The target was an outer membrane protein assembly factor BamE domain-containing protein from Planctomycetota.

Target sequence: MSQIKNLLLLCCLLLFTGCGNPITKDNYSEIKTGMTIDEVESILGTGTEQASSDASFGGISIDMKSMVWQDEEKIISITFSHDKVQSKSQIGL

Starting antibody Fv, with heavy chain (HC) and light chain (LC) each numbered sequentially: VH: QVQLVQSGAEVKKPGASVKVSCKASGYTFTSYSIHWVRQAPGQGLEWMGRIRADDGDTKYAPRLQDRVTMTRDTSTSTVYMELSSLRSEDTAVYYCARYNLRHFFGLDVWGQGTTVTVSS VL: DVVMTQSPLSLPVTLGQPASISCKSSQSYPNNILSGILNWFQQRPGQSPRRLIYKASTRASGVPDRFSGSGSGTDFTLKISRVEAEDVGVYYCMQYIQGPYTFGQGTRLEIK

In silico complex, binder last:
Amino acid sequence: MSQIKNLLLLCCLLLFTGCGNPITKDNYSEIKTGMTIDEVESILGTGTEQASSDASFGGISIDMKSMVWQDEEKIISITFSHDKVQSKSQIGL
Amino acid sequence: QVQLVQSGAEVKKPGASVKVSCKASGYTFTSYSIHWVRQAPGQGLEWMGRIRADDGDTKYAPRLQDRVTMTRDTSTSTVYMELSSLRSEDTAVYYCARYNLRHFFGLDVWGQGTTVTVSS
Amino acid sequence: DVVMTQSPLSLPVTLGQPASISCKSSQSYPNNILSGILNWFQQRPGQSPRRLIYKASTRASGVPDRFSGSGSGTDFTLKISRVEAEDVGVYYCMQYIQGPYTFGQGTRLEIK
């Protein structure tokens, strides 16, 4: 009994990394301002970069990036400043 | 080679139903949804709905929601679109097209089209 | 429903001259999301539609570089730098962001 339940949990964990859709309302609400791109991708999976810019203002670097995640009509968009979440938006969740 | 091959032309009377098939080959069927788009003679393109090949989830255009049903068979990599209570306005070419569930590639592969004629 | 409005609806063009087709969305989206998913299709007479441009500006495989897409927010443009005879057909933009998914009305390009 216990070994079978542990094997099922381990299989779900291994399969979850390669199956299941991370583009969900719950996962979207876990994204917080200040999270790194790596932390966001650990929740949502690999995103697609839409835009990025590098600029300097009086010796201060501005590093802006916009990334998108899709599951068909469900879309999450996140803007990063210096690789940290600045804003988030969603459609269809 | 990636292909969507549709069933042949249909002639129907008003009030009947039509079922059009779209057979996919050359790619991982369950990584895509299949969309149906129709085009009445001399008119533009109208989105009808889509079915996800992975779980069979459907979304339909509200104007057609009461009359359209989409199903899929993963063992044959085939999608079916059924339109019931046909009217003369349903005379059109019906296209299937695929969309990758995770990538922004658009409707990249289209079927050859199936002409459905509804006449008294 | 999101309305995609194309202009012009009829576009007669002299061979070798540029052409420009506008597509405007009735709804805006945050973070310029529409530019990441806006598609352009070409339908030659008697044929199925084919994808020309995806993500507003990325040419599909096999599409000549005289075709370009641009735009942001709600306003998008398809340009043909020098129209050739094989460019005759109807051009559609499409939003694939919010159901029901919608096409523009189509722009019929003809050689005058």

All structures and binding outcomes here were computed, not measured in an assay.

## Trial 1: LC I37

LC I37->F appeared detrimental to predicted binding. This CDR-L1 isoleucine had no stable contact with the target, and the phenylalanine variant could not be placed with confidence, so the contacts did not explain the loss. The starting design remained the parent for the next swap.

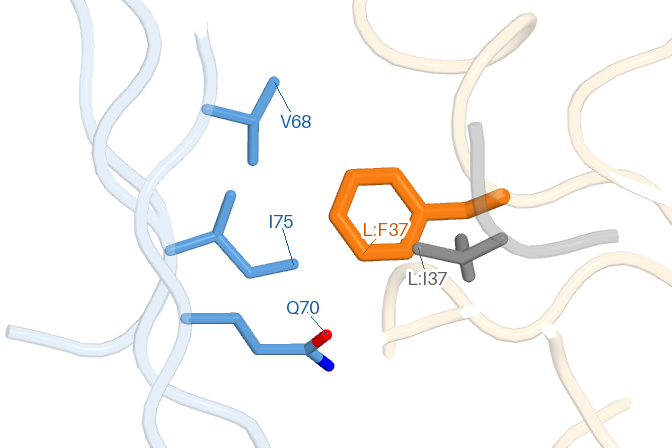
LC I37->F near target V68, Q70 and I75, with the old side chain gray, the new one orange and target residues blue. Each close-up shows one of several predicted models, with close polar atoms joined by dashes; only those that persist from model to model count as bonds in the text.

## Trial 2: HC R52 and LC N31

Following HC R52->Y + LC N31->G, the target was predicted to be bound far worse than by the parent. HC R52, in CDR-H2, had formed a salt bridge with target D71, while LC N31, in CDR-L1, had hydrogen-bonded to target S77 and T79. With both the charge and the amide gone, no reliable pose emerged. Either swap could have been responsible.

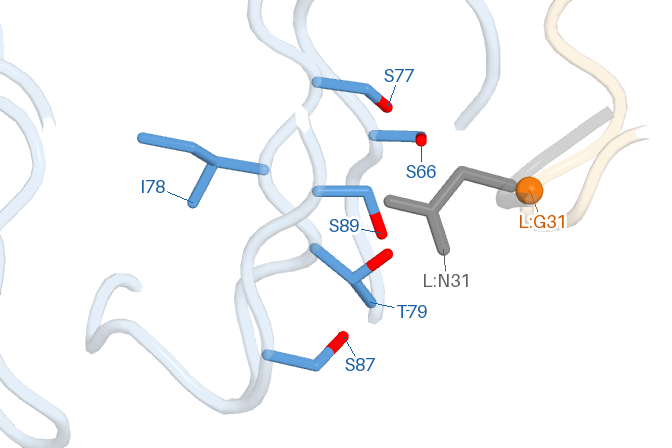
LC N31->G, overlaid on the parent's pose, near target S77, T79 and S89.

## Trial 3: LC G99

With LC G99->L, predicted affinity was raised relative to the parent. The CDR-L3 glycine had made no lasting contact, whereas leucine lay against target E73. Glutamate has a nonpolar stem below its charged tip, and covering that stem may have supplied the gain. This variant became the parent.

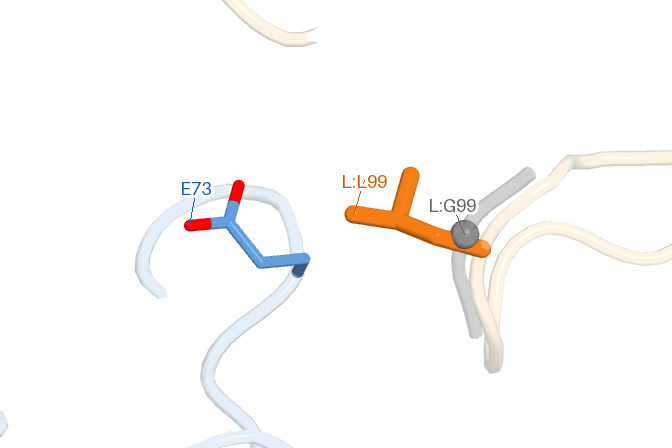
LC G99->L beside target E73.

## Trial 4: LC Y96

When the binder carried LC Y96->S, its computed affinity held about steady. This CDR-L3 tyrosine had engaged target E72 in the starting design, but in the parent it only grazed target Q70 and I75. Serine made no consistent contact, suggesting that the ring had been contributing little. The swap was not kept.

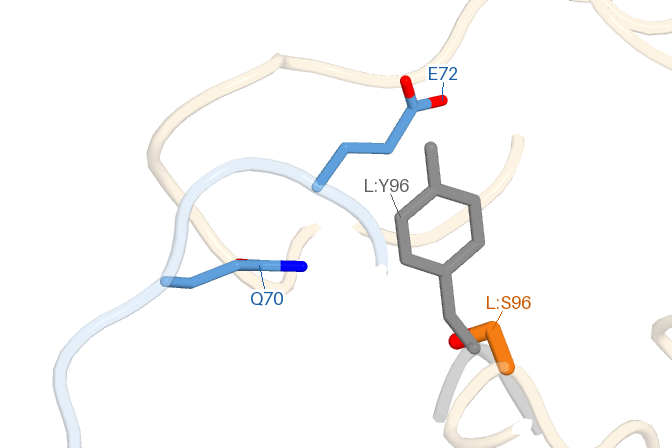
LC Y96->S near target Q70 and E72.

## Trial 5: HC S33

HC S33->G looked harmful to modelled binding. The CDR-H1 serine had hydrogen-bonded to target E72, and glycine offered no replacement. HC H35 also lost its bond to that glutamate, and HC R50 its salt bridge to target E73. Although HC R52 and HC Y99 picked up interactions with target E72, these apparently could not make up for the network around the small hydroxyl.

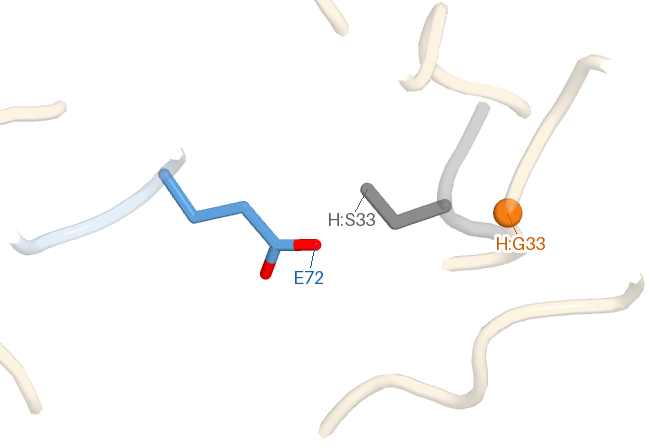
HC S33->G beside target E72.

## Trial 6: LC N31 and Y96

After LC N31->D + LC Y96->H, the target was expected to be bound better than by the parent. Aspartate kept a hydrogen bond to target S77 but lost the one to T79, and histidine made no stable contact where tyrosine had brushed the surface. Elsewhere, HC F104 gained packing against target I75 and a backbone hydrogen bond with Q70. This trial alone could not apportion the credit, and both swaps were carried forward.

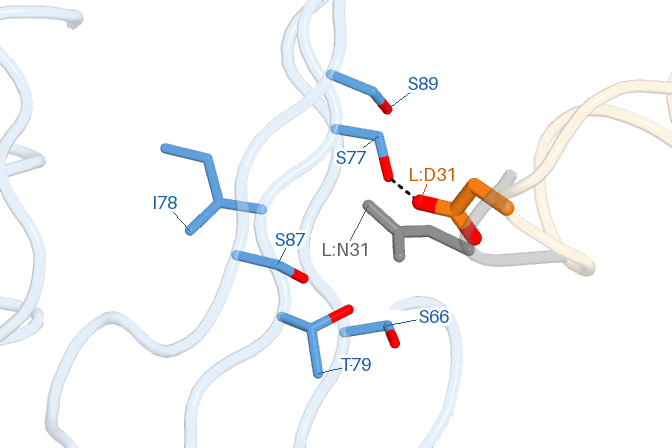
LC N31->D near target S77, T79 and S89.

## Trial 7: HC R102

HC R102->Y lowered predicted affinity relative to the parent. The CDR-H3 arginine had rested against target D71, formed a salt bridge with it and hydrogen-bonded to the backbone of target Q70. Tyrosine preserved only the packing, so an uncharged ring was probably a poorer partner for this acidic patch.

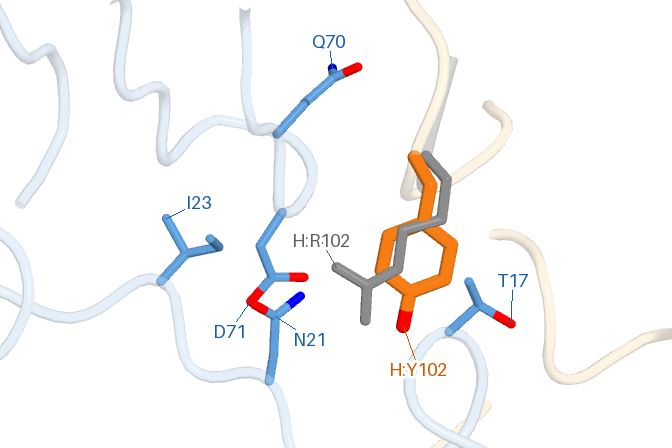
HC R102->Y near target N21, Q70 and D71.

## Trial 8: LC D31

Once the binder carried LC D31->N, its modelled affinity rose. The restored asparagine hydrogen-bonded to both target S77 and T79, where aspartate had reached only S77, perhaps because an amide can donate as well as accept. LC N32 and LC I37 also gained contacts with target Q50 and I75, respectively, although HC R102 lost its salt bridge.

This new parent differed from the trial 3 design only by LC Y96->H, which isolated that swap as favorable. Histidine's lack of direct contact left the benefit unexplained.

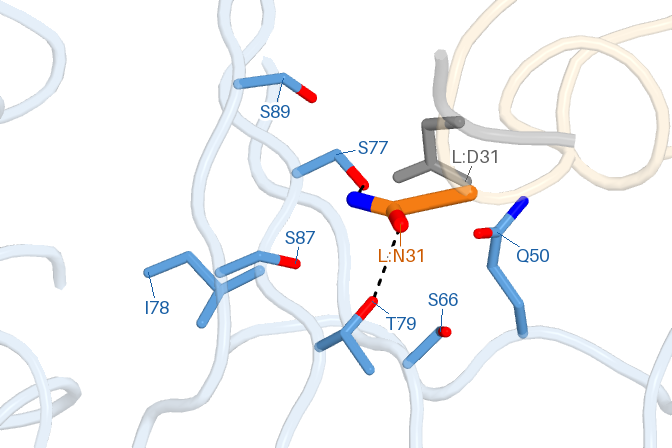
LC D31->N near target Q50, S77 and T79.

## Trial 9: HC R50 and LC I37

HC R50->S + LC I37->L appeared severely detrimental to predicted binding. HC R50, in CDR-H2, had formed salt bridges with both target E72 and E73, while LC I37 had leaned on target I75. The variant had no trustworthy pose. Removing a positive charge from two glutamates was a plausible cause, but the swaps were not separated here.

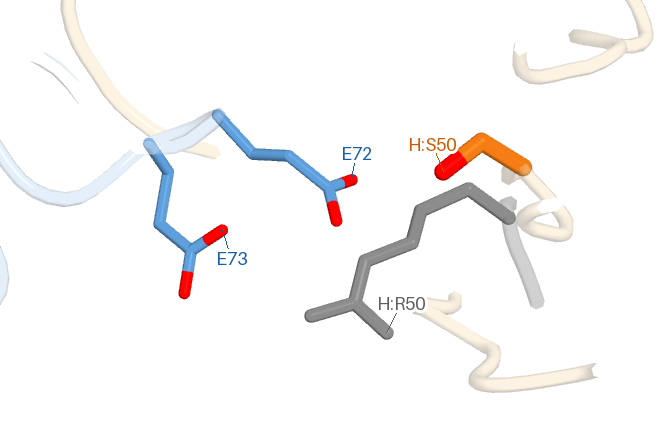
HC R50->S beside target E72 and E73.

## Trial 10: LC I37

Following LC I37->F, now on the current parent, the target was predicted to be bound about as well as before. The ring reached target V68 and Q70 in addition to isoleucine's partner, I75. Lost contacts from HC H103 to target Q70 and from LC P30 to target S89 may have offset this. The swap was not kept, and its contrast with trial 1 suggested that its effect depended on the surrounding residues.

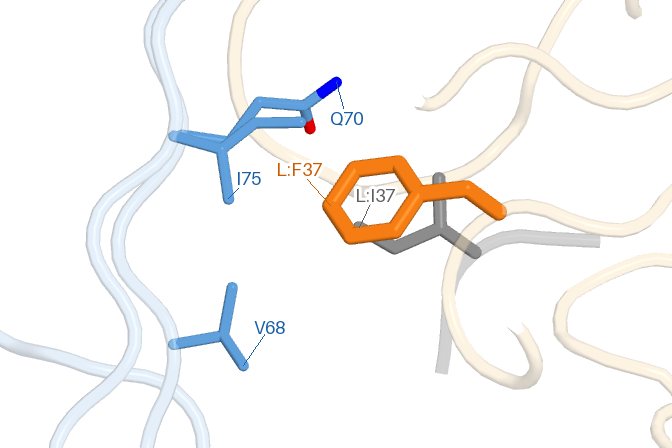
LC I37->F beside target V68, Q70 and I75.

## Trial 11: LC N31 and L99

With LC N31->Y + LC L99->A, computed affinity was sharply lowered relative to the parent. A bulky ring replaced the amide that had bonded to target S77 and T79, and a methyl group replaced the leucine side chain against target E73. No dependable pose was found. Crowding at the first site, lost packing at the second, or both could have been at fault.

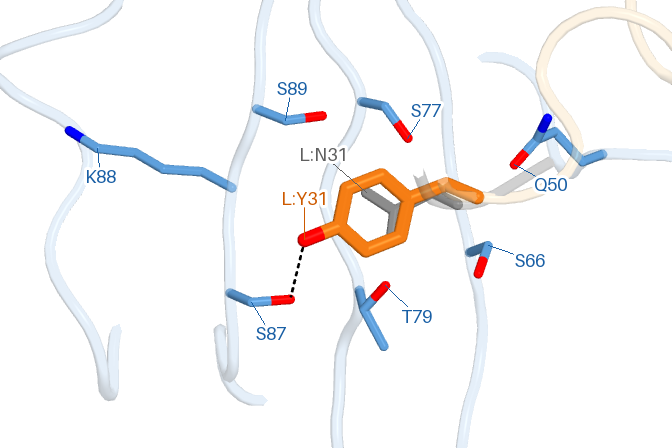
LC N31->Y near target S77, T79 and S89.

## Trial 12: HC R50

When the binder carried HC R50->L, its predicted affinity fell steeply. Leucine retained some of arginine's nonpolar bulk but could not form its salt bridges to target E72 and E73, and the complex could not be modelled confidently. This single swap supported what trial 9 had suggested, that the position probably needed its positive charge.

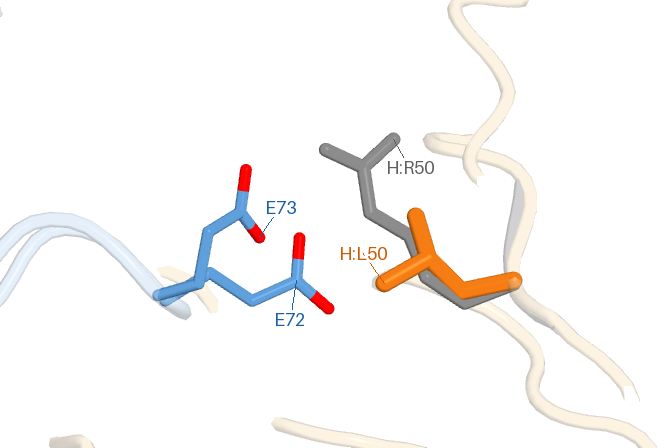
HC R50->L, overlaid on the parent's pose, beside target E72 and E73.

## Trial 13: HC K59

HC K59->M appeared unfavorable for computed binding. In the parent, this CDR-H2 lysine only skimmed target E73, as did methionine, while the variant lost the contact between LC I37 and target I75. The local contacts explained little, though lysine may have attracted the acidic loop even without a close salt bridge.

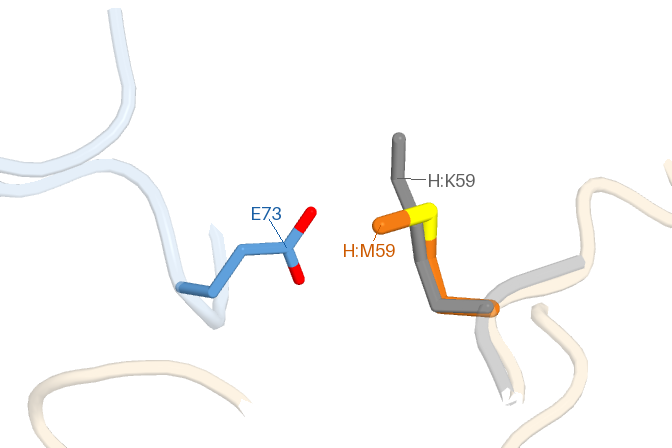
HC K59->M near target E73.

## Trial 14: LC S35

After LC S35->N, the target was predicted to be bound better than by the parent. The CDR-L1 serine had scarcely reached target Q50, and asparagine made no persistent contact, but the pose shifted. LC I33 settled against target E49 and Q50, and LC N31 against target S77, while hydrogen bonds to target T79 and Q50 and packing with S89 were lost. The benefit thus seemed indirect, perhaps arising from the loop's shape. This variant became the parent.

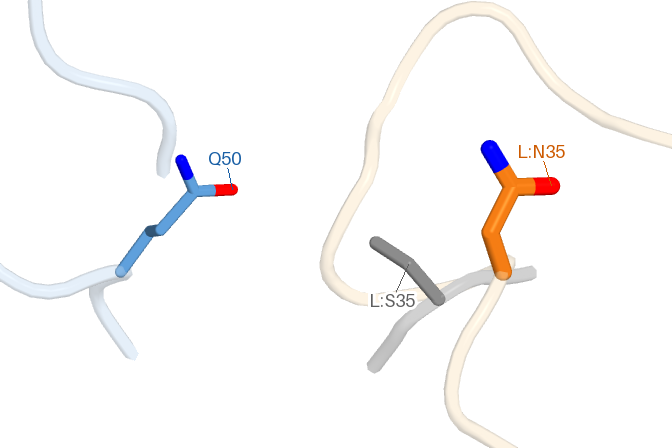
LC S35->N near target Q50.

## Trial 15: LC L99

LC L99->N greatly lowered expected affinity relative to the parent. Leucine had nestled against target E73, whereas the asparagine variant gave no convincing pose. Since the two side chains are similar in size, the result suggested that a polar amide was poorly accommodated here.

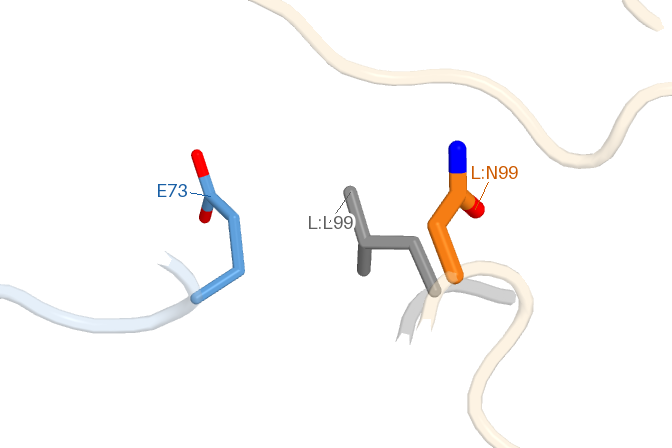
LC L99->N, overlaid on the parent's pose, beside target E73.

## Trial 16: LC L99

When the binder carried LC L99->F, its modelled affinity dropped sharply. Phenylalanine still lay against target E73, and LC I97 gained contact with target I91, but LC I33 came away from target E49, M67 and V68. Being nonpolar was apparently not enough, and the larger ring may have changed how the light chain was seated.

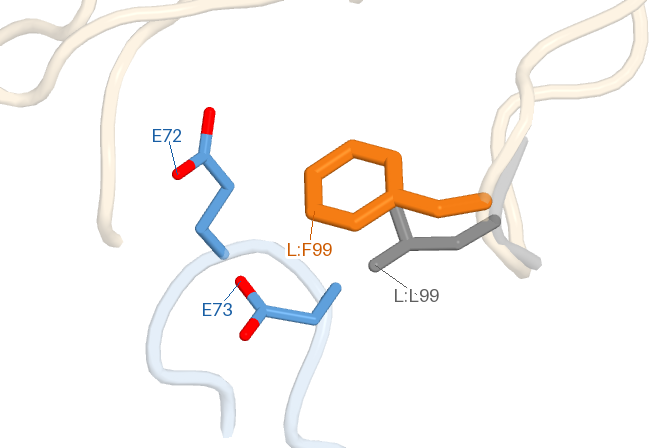
LC L99->F beside target E72 and E73.

## Trial 17: LC N31

LC N31->T looked highly damaging to predicted binding. Asparagine had fitted against target S77, whereas threonine only brushed target S89. Nearby, LC I33 lost target E49 and M67, and LC L34 lost target V68. The shorter, beta-branched side chain probably disturbed this whole stretch of CDR-L1, despite remaining polar.

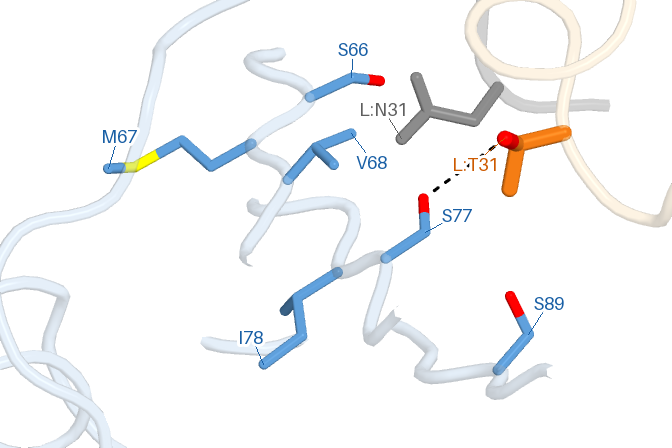
LC N31->T near target M67, V68, S77 and S89.

## Trial 18: HC L101 and LC I97

Following HC L101->P + LC I97->L, the target was predicted to be bound far worse than by the parent. HC L101, in CDR-H3, had packed against target E72 and shared a main-chain hydrogen bond with it, while proline merely grazed target Q70. The backbone bonds from HC H103 and HC F104 to target Q70 also disappeared. In CDR-L3, the new leucine kept contact with target I75 and added I91. Proline, with its constrained backbone and missing amide hydrogen, was the likelier cause, but neither swap was tested alone.

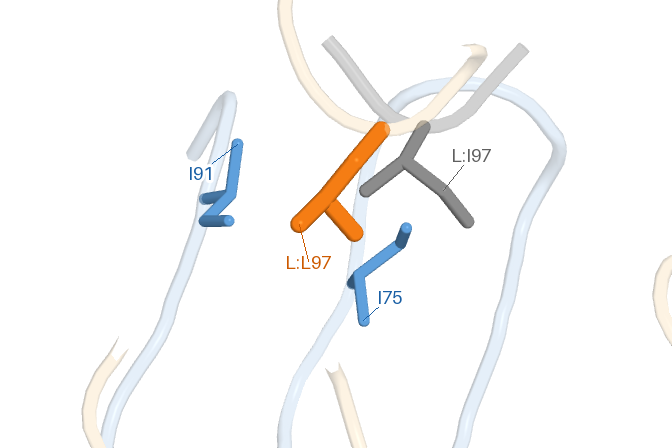
LC I97->L beside target I75 and I91.

## The best design and what the predictions favored

The trial 14 design ranked highest. It carried LC S35->N + LC Y96->H + LC G99->L, had a confidently modelled interface and was predicted to bind far better than the starting design.

Final sequence: VH: QVQLVQSGAEVKKPGASVKVSCKASGYTFTSYSIHWVRQAPGQGLEWMGRIRADDGDTKYAPRLQDRVTMTRDTSTSTVYMELSSLRSEDTAVYYCARYNLRHFFGLDVWGQGTTVTVSS VL: DVVMTQSPLSLPVTLGQPASISCKSSQSYPNNILNGILNWFQQRPGQSPRRLIYKASTRASGVPDRFSGSGSGTDFTLKISRVEAEDVGVYYCMQHIQLPYTFGQGTRLEIK

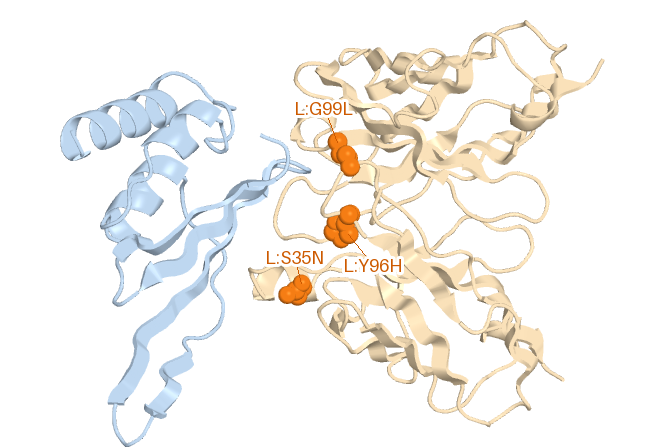
The whole final complex, with the target pale blue, the binder pale orange and side chains that differ from the start as orange spheres.

The predictions favored a binder that surrounded target D71, E72 and E73 with positive charge and hydrogen-bond donors. Arginines at HC 50 and 52 supplied the salt bridges, while HC S33 and HC H35 bonded to target E72. HC K59 and HC R102 also fared better than their uncharged replacements. CDR-H3 held target Q70 and E72 through HC Y99 and the backbone at HC 101, 103 and 104.

Beside that polar center, the models favored nonpolar packing, with HC F104 and LC Y29, I33, L34 and I97 covering the target strands around V68, I75 and I91. Leucine was the best residue tried at LC 99, joining LC Y101 against target E73. Asparagine was preferred at LC 31, while LC N35 and LC H96 seemed to help indirectly.

The predictions argued against neutralizing the basic residues, removing the HC S33 hydroxyl, replacing the LC N31 amide, or putting a polar or aromatic side chain at LC 99. Less certainly, they also argued against proline at HC 101, where the backbone itself met the target.